User: The target is an amino acid transporter from Chloroflexota, possibly just one domain of it.

Target sequence: MPLIPEDVARIAELMSGYSLPWALCGGWAVDAWIGRLTRDHGDVDIAVFEDDQQALFELLAGWQMIPHEQTKENEGADLWDGRPLMIPAHIHTRSPELSGPLPERFSDSGARLISAEDGFWLDINLCERSDRDWVLAREPRVALPLERCIRQSAWGLPMVAPEVILFFKATLYVGTKNHLRPRDEVDFTALLPLLSDEQRVWLREAVSRVYVGEHPWVERMAI

Starting minibinder: MVFIAEENIKLDGKSEKIGDYTVYKAKALVIDKKGNEYWVPAEVWVDEEGKVWVDLLYYFPDSLKIKELEVYLDDDDDTTSFTVKAN

The two are predicted to dock like this:
Amino acid sequence: MPLIPEDVARIAELMSGYSLPWALCGGWAVDAWIGRLTRDHGDVDIAVFEDDQQALFELLAGWQMIPHEQTKENEGADLWDGRPLMIPAHIHTRSPELSGPLPERFSDSGARLISAEDGFWLDINLCERSDRDWVLAREPRVALPLERCIRQSAWGLPMVAPEVILFFKATLYVGTKNHLRPRDEVDFTALLPLLSDEQRVWLREAVSRVYVGEHPWVERMAI
Amino acid sequence: MVFIAEENIKLDGKSEKIGDYTVYKAKALVIDKKGNEYWVPAEVWVDEEGKVWVDLLYYFPDSLKIKELEVYLDDDDDTTSFTVKAN
């Protein structure tokens, strides 16, 4: 499998025992759509659904898992003990062979300062599902059928559809930051030629509904 | 040639071209609200006009600054951006 990065291949193997919906997302999913490495990606991002989190916890027995629940203060300090997590949330994970003492560096809110250099190279996003739809945003609501959102990759694992990847990148807005990062611009430029007219219309409309103000990608998605 | 002239950012010496950007692996010296200092992994992105972004590669830094270079890190974001004049 010379076209599959080692860390992605590890996740494909691990998740082969996971019978519930999931997908590769983030920057590695961009590369999967392009069919080549477009840039260095520090970690692997996957999506799983909130309702399935107990199955995820059991699959990853022996992993060190640090959850971040965005609606709670002081999250990200301790290992996940299997308690129900509330979305929006993500989980930074370190495989058993890389296990060791947790870093002793903390933010002002008490979250541990961790990175892929500490071995936390797999990030798991807890996502919302309602019936057969992936709920991409709650307010205003943006949702798509799972079968549109999760596609089979040439790398042998499910991945997020390109317009959904770009929706997340365009609308993942923390605090008062209103500037797109250079890496998001690179990913947009790489994926845009792969979008059909229908995908571009959907993405333009979905971003315009959720994003407050003028999103710099909207004009660039004209038909 | 563009120089990154910030004492609290250490580049790893190699760069990579990604799209229209030159990208360096780096470490950045950050300071938390209590005054503790840490060298953290970072990337430095430079566009064709010499504008510089510094992205901190920590996953949940809610009040970190690059020491003496705080410009855009005001929430739970792990990214810091600033502009540096080219030589």

Reply: All structures and effects on binding here are a model's predictions, presumably reasonable but not measured.

User: The first variant carries I18E and W53Y. Binder Ile18 rests against target Arg39 and Val186, and Trp53 against target Pro182. What happens?

Reply: Predicted affinity falls, so the starting design remains the incumbent. The binder shifts, Tyr53 still meets Pro182, and Glu18 forms a salt bridge with Arg39 but leaves Val186. The charge pair may not repay the lost hydrophobic contact.

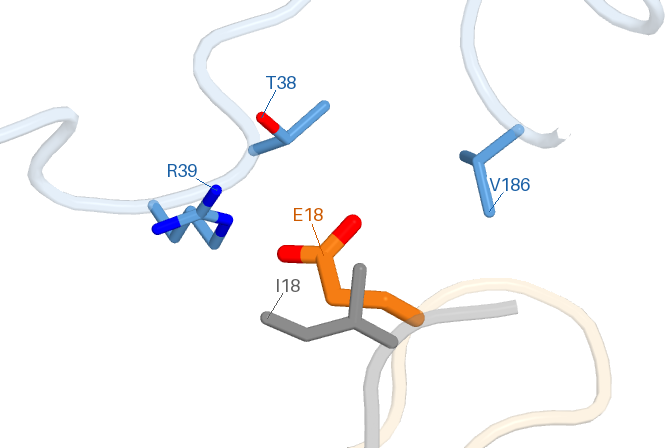
I18E near target Thr38, Arg39 and Val186, with the old side chain gray, the new one orange and target residues blue. Here and below, any dashes link polar atoms that lie close in one sampled model; only those that persist from model to model count as bonds in the text.

User: What about Y21A with Y72F? Tyr21 lies on target Pro182 and Val186, while Tyr72 only grazes target Lys177.

Reply: This is a large predicted loss, and the model cannot place the binder reliably. Removing the ring from that nonpolar patch is the likelier cause, though the mutations are not separated.

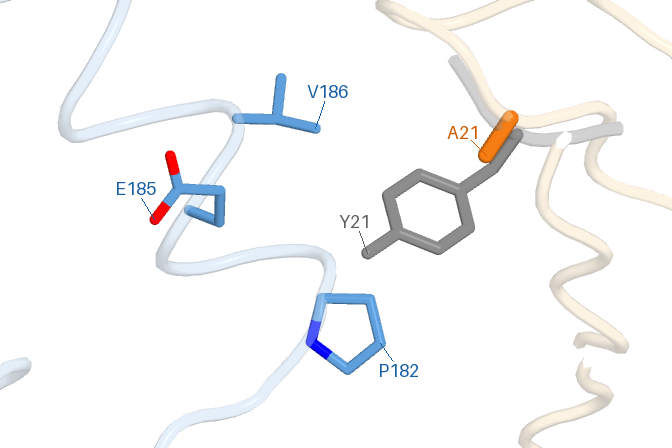
Y21A beside target Pro182, Glu185 and Val186.

User: Next come K33M and Y59L. Lys33 touches target Asp108 and hydrogen-bonds to it through the backbone. Tyr59 meets target His92 and pairs its backbone with target Ile114.

Reply: Predicted affinity is essentially unchanged, and the incumbent stays. In a shifted pose, Met33 touches Asp108 without the hydrogen bond. Leu59 keeps the backbone pairing and contacts His92, Ile114 and Ser115, suggesting that an aliphatic side chain can replace this ring.

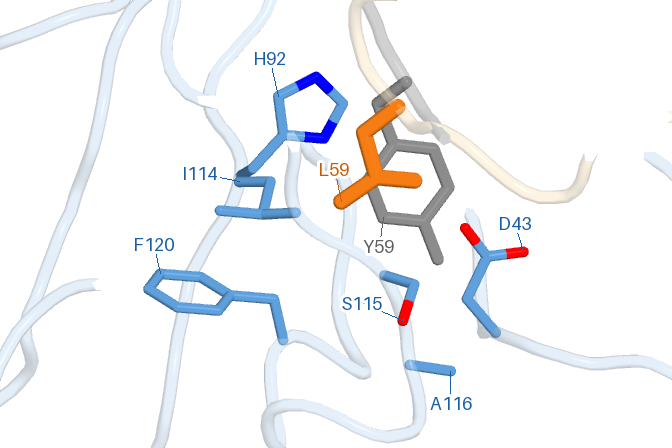
Y59L among target Asp43, His92, Ile114, Ser115, Ala116 and Phe120.

User: And Y21W, K33R and W53L? The original residues touch target Pro182 and Val186, Asp108, and Pro182, respectively.

Reply: The variant is far less likely to bind, by the model, and has no dependable pose. Tryptophan may crowd the patch while leucine covers Pro182 poorly, but no single mutation can be blamed.

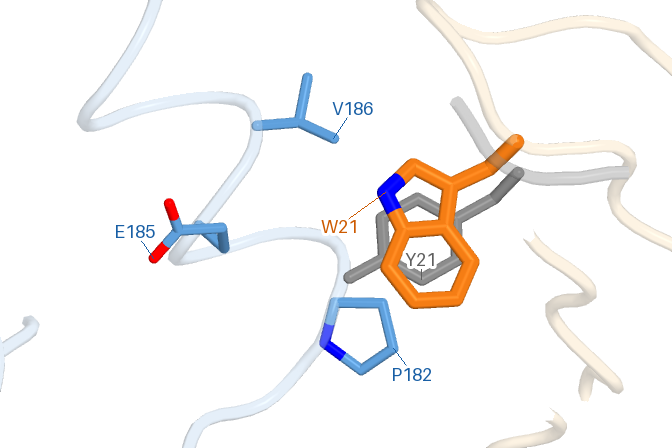
Y21W beside target Pro182, Glu185 and Val186.

User: Suppose N36K, W53Y and D76S go together. Asn36 and Asp76 have no steady contacts, and Trp53 sits on target Pro182.

Reply: Predicted affinity rises, and this becomes the incumbent. Lys36 forms a salt bridge with target Glu104 and touches Ser107, Tyr53 keeps Pro182, and Ser76 makes no lasting contact. As the pose shifts, binder Asp32 gains hydrogen bonds to Ser107, while Tyr59 loses its backbone pairing. Better engagement of that target loop may explain the gain, which belongs to the mutations jointly.

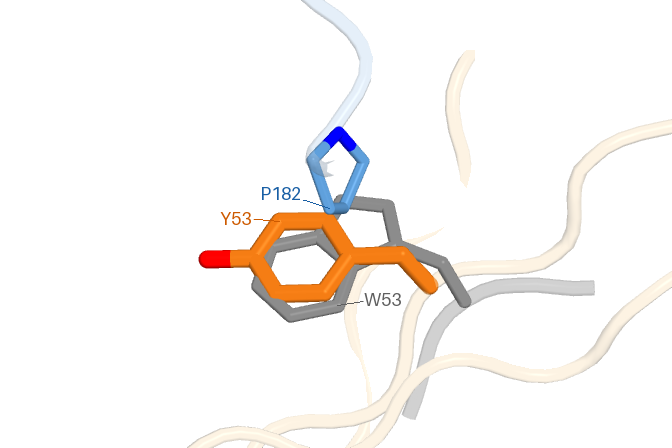
W53Y against target Pro182.

User: On that incumbent, what do K36H, D62N and K65S do? Lys36 holds target Glu104 and Ser107, Asp62 now just brushes target Glu75, and Lys65 has no steady partner.

Reply: They are expected to reduce affinity and are dropped. None of the new side chains holds a contact. The pose moves, restoring Tyr59's backbone pairing but breaking Asp32's bonds to Ser107. Histidine, shorter and mostly uncharged, probably cannot replace lysine opposite Glu104.

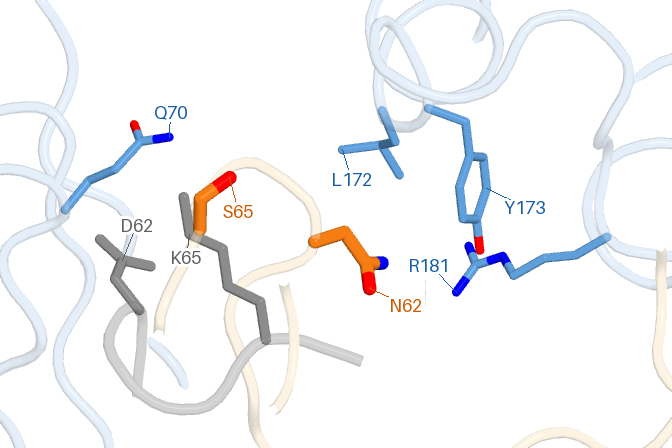
D62N and K65S with target Gln70, Leu172, Tyr173 and Arg181, the old binder laid onto the new pose.

User: How about K33D, V40A and D55N? Lys33 contacts target Asp108, Val40 skims target Leu113, and Asp55 forms a salt bridge with target Arg183.

Reply: The result is a predicted loss. The binder shifts, Asp33 and Ala40 lack steady contacts, and Asn55 only grazes target Arg181 and Arg183. Neutralizing Arg183's partner could cost affinity, as could bringing another acid near Asp108.

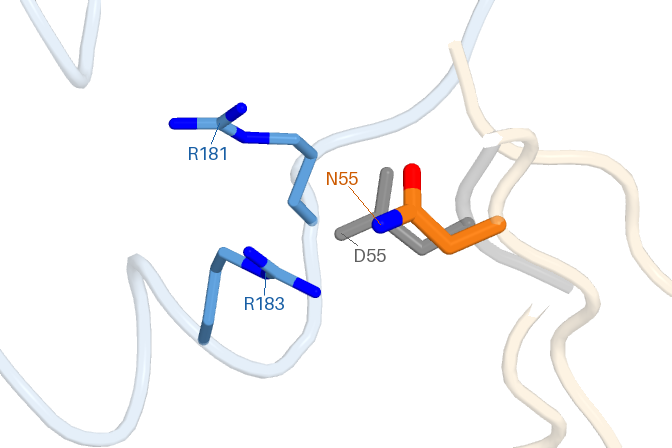
D55N near target Arg181 and Arg183.

User: Now take D55P, I66V and K67E. Asp55 pairs with target Arg183, and the other two have no stable contacts.

Reply: Predicted affinity falls sharply, with no trustworthy pose. Proline removes the charge and a backbone hydrogen-bond donor from a strand, so it may disturb the binder's sheet as well as the salt bridge.

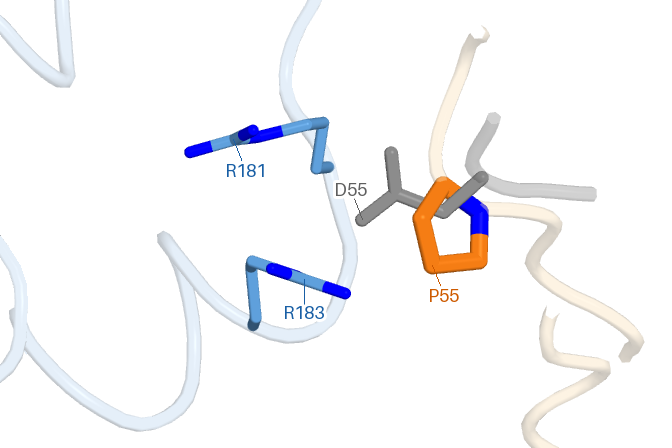
D55P near target Arg181 and Arg183, the variant laid onto the earlier design's pose.

User: What of Y38Q and K65I? Tyr38 lies against target Glu104, Phe106 and Leu113 and hydrogen-bonds to the Ser107 backbone. Lys65 has no steady contact.

Reply: This variant is less likely to bind, by the model. Gln38 makes only glancing contact with target Arg105, Phe106 and Leu113, and Ile65 finds no partner. Binder Asp32 and Lys34 also lose their bonds to the Ser107 backbone. Tyrosine probably suits this site by combining a broad nonpolar face with a polar tip.

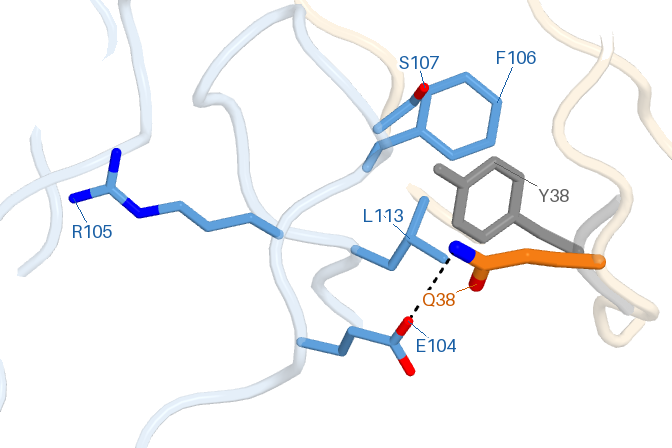
Y38Q among target Glu104, Arg105, Phe106, Ser107 and Leu113.

User: Consider I18N, D32Q and L64W. Ile18 touches target Arg39 and Val186, Asp32 bonds to target Ser107 beside the like-charged Asp108, and Leu64 meets target Phe106.

Reply: Together they are expected to reduce affinity greatly. Asn18 keeps only Arg39. Gln32 and Trp64 both lie against Phe106, but the Ser107 bonds from position 32 vanish, as do binder Lys33's contacts with Asp108. As with I18E, a polar residue gives up Val186, which plausibly adds to the weakened hold on the loop.

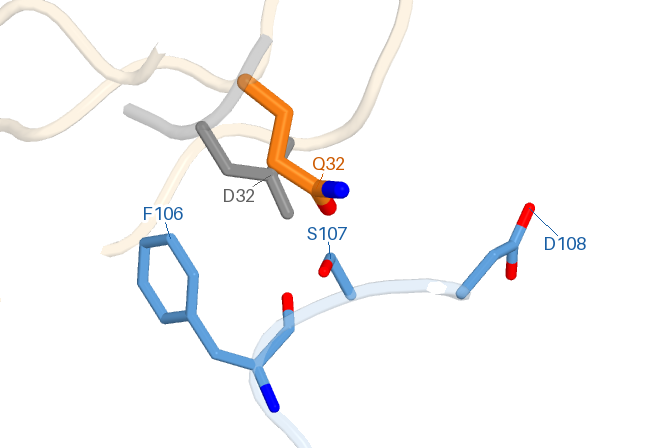
D32Q beside target Phe106, Ser107 and Asp108.

User: What follows from E16K, Y21K and P61R? Glu16 sits near the like-charged target Asp40, Tyr21 covers target Pro182 and Val186, and Pro61 touches target Ala111.

Reply: A large predicted loss follows, and the model settles on no clear pose. Any relief of repulsion at Asp40 is presumably outweighed by putting charges on nonpolar contacts. Every variant so far that replaces Tyr21 has fared this way, though always alongside other mutations.

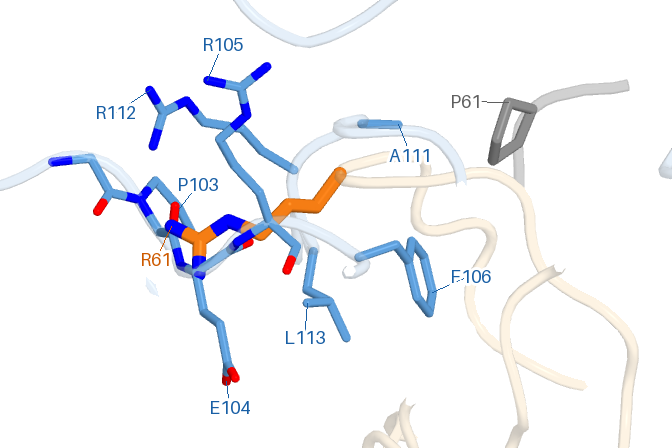
P61R near target Leu102 through Phe106 and Ala111 through Leu113, the variant laid onto the earlier design's pose.

User: And K33Y, W45V and D55E? Lys33 contacts target Asp108, Trp45 spans target Pro182 and Arg183, and Asp55 pairs with Arg183.

Reply: Predicted affinity drops steeply, and the binder's placement is uncertain. Glutamate preserves the charge, so suspicion falls more on valine, which is probably too small to cover what tryptophan does. Tyr33 may also contribute.

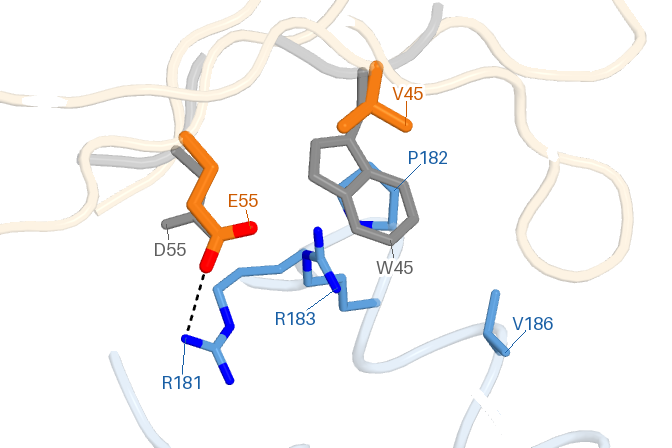
D55E and W45V near target Arg181, Pro182, Arg183 and Val186.

User: What if D55E comes with F60Y instead? Asp55 has its salt bridge to target Arg183, and Phe60 leans on target Phe106.

Reply: There is no clear predicted change, so the incumbent stands. Glu55 bridges to both Arg181 and Arg183, while Tyr60 leaves Phe106 and brushes target His90. The shifted binder also loses hydrogen bonds to Ser107, so gains and losses may cancel. Glutamate appears tolerable, pointing to W45V or K33Y in the previous variant.

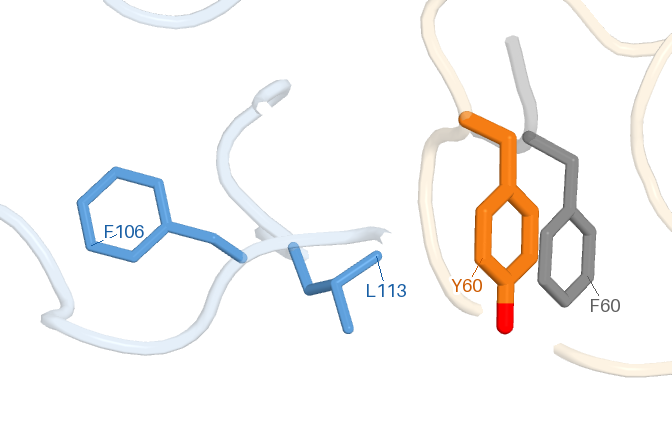
F60Y near target Phe106 and Leu113.

User: How do Y21F and Y53F fare? Both tyrosines touch target Pro182, and Tyr21 also touches Val186.

Reply: Predicted affinity holds about level, and neither mutation is adopted. The phenylalanines keep those contacts, although binder Tyr59 loses target His92. The rings seem to matter here, with the hydroxyls dispensable.

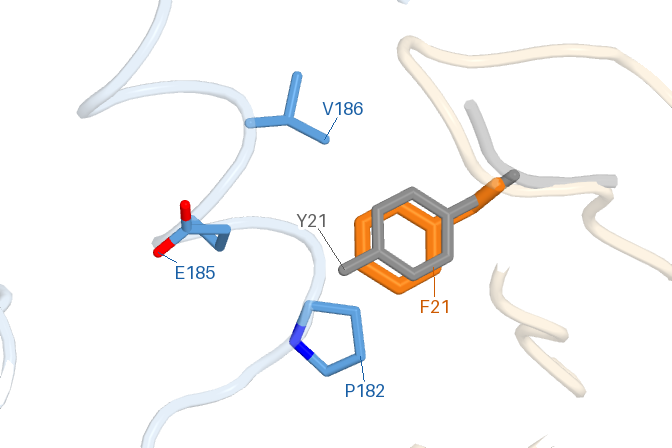
Y21F beside target Pro182, Glu185 and Val186.

User: What about F60V with D78P? Phe60 rests on target Phe106, and Asp78, in a loop, has no steady contact.

Reply: This is a large predicted gain, making it the new incumbent. Val60 only skims Phe106, and Pro78 has no lasting partner. Elsewhere, binder Val2 gains target Arg181 and Pro182, and Ile4 gains target His179, while Lys27 loses its salt bridge to target Glu117. The mutated residues' own contacts do not explain the gain. A smaller side chain might ease seating, or proline might stiffen its loop, but neither is tested alone.

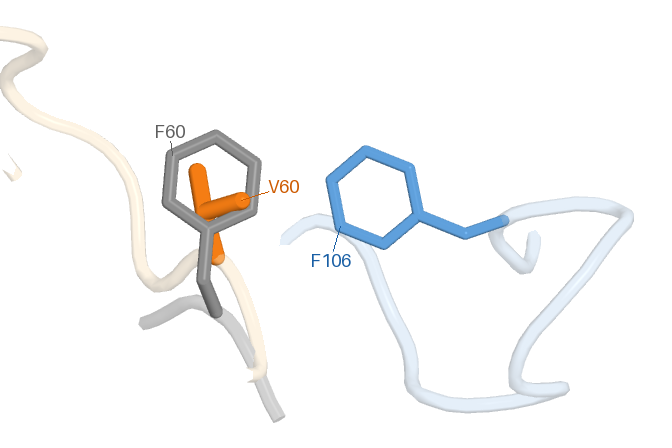
F60V beside target Phe106.

User: From there, what do E43L and Y59E do? Glu43 forms a salt bridge with target Arg183. Tyr59 lies against target His68, His90 and His92 and pairs its backbone with Ile114.

Reply: They are expected to reduce affinity, so the incumbent stays. The pose shifts, Leu43 has no steady contact, and Glu59 only grazes His92 and Ile114. Leucine cannot balance arginine's charge, and glutamate probably lacks the nonpolar surface that tyrosine or leucine offers at 59. Either could account for the loss.

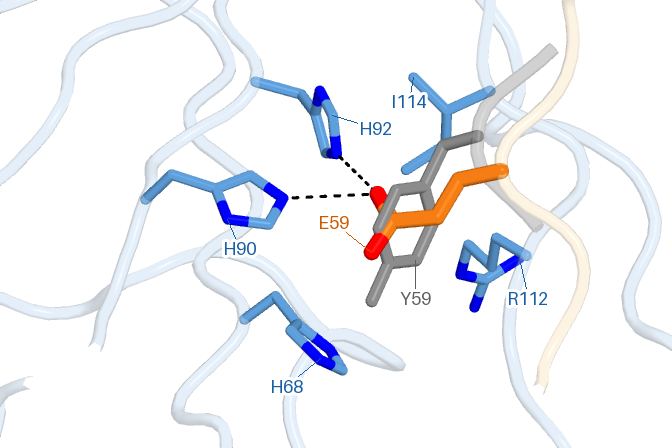
Y59E among target His68, His90, His92, Arg112 and Ile114.

User: Which design is best overall?

Reply: The one carrying N36K, W53Y, F60V, D76S and D78P. Its predicted affinity is far above the start's, and its modelled interface is confident.

Final sequence: MVFIAEENIKLDGKSEKIGDYTVYKAKALVIDKKGKEYWVPAEVWVDEEGKVYVDLLYYVPDSLKIKELEVYLDDSDPTTSFTVKAN

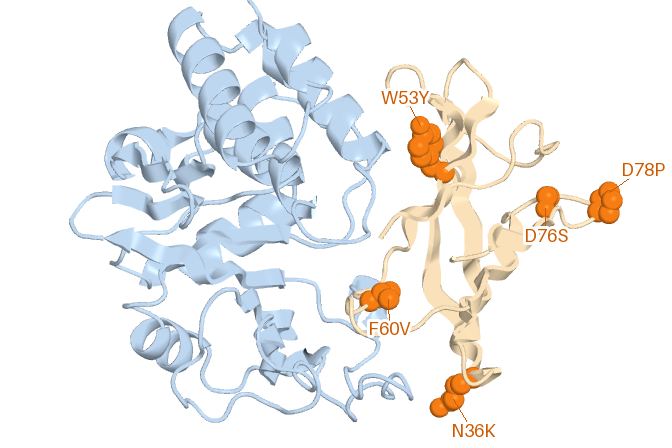
The final complex, with the target pale blue, the binder pale orange and side chains that differ from the start as orange spheres.

User: What does this target want from a binder?

Reply: The predictions favor nonpolar cover over target Pro182 and Val186: tyrosine or phenylalanine at binder positions 21 and 53, tryptophan at 45 and isoleucine at 18, with Val2 and Ile4 extending the contact to target Arg181 and His179. Beside this patch, target Arg183 favors acids at 43 and 55.

Around target Phe106, Ser107 and Leu113, they favor tyrosine at 38, with Pro61 and Leu64 alongside and Asp32 bonding to Ser107. Position 59 suits tyrosine or leucine, facing target His92 and pairing its backbone with Ile114. Val60 and Pro78 are favored as a pair. Lys36 arrives with a predicted gain, but its salt bridge is absent from the final interface.

The predictions argue against polar residues at 18, glutamine at 38, glutamate at 59, shrinking Trp45, losing the acids opposite Arg183, and alanine, lysine or tryptophan at 21. Since every variant combines mutations, each of these preferences is an inference.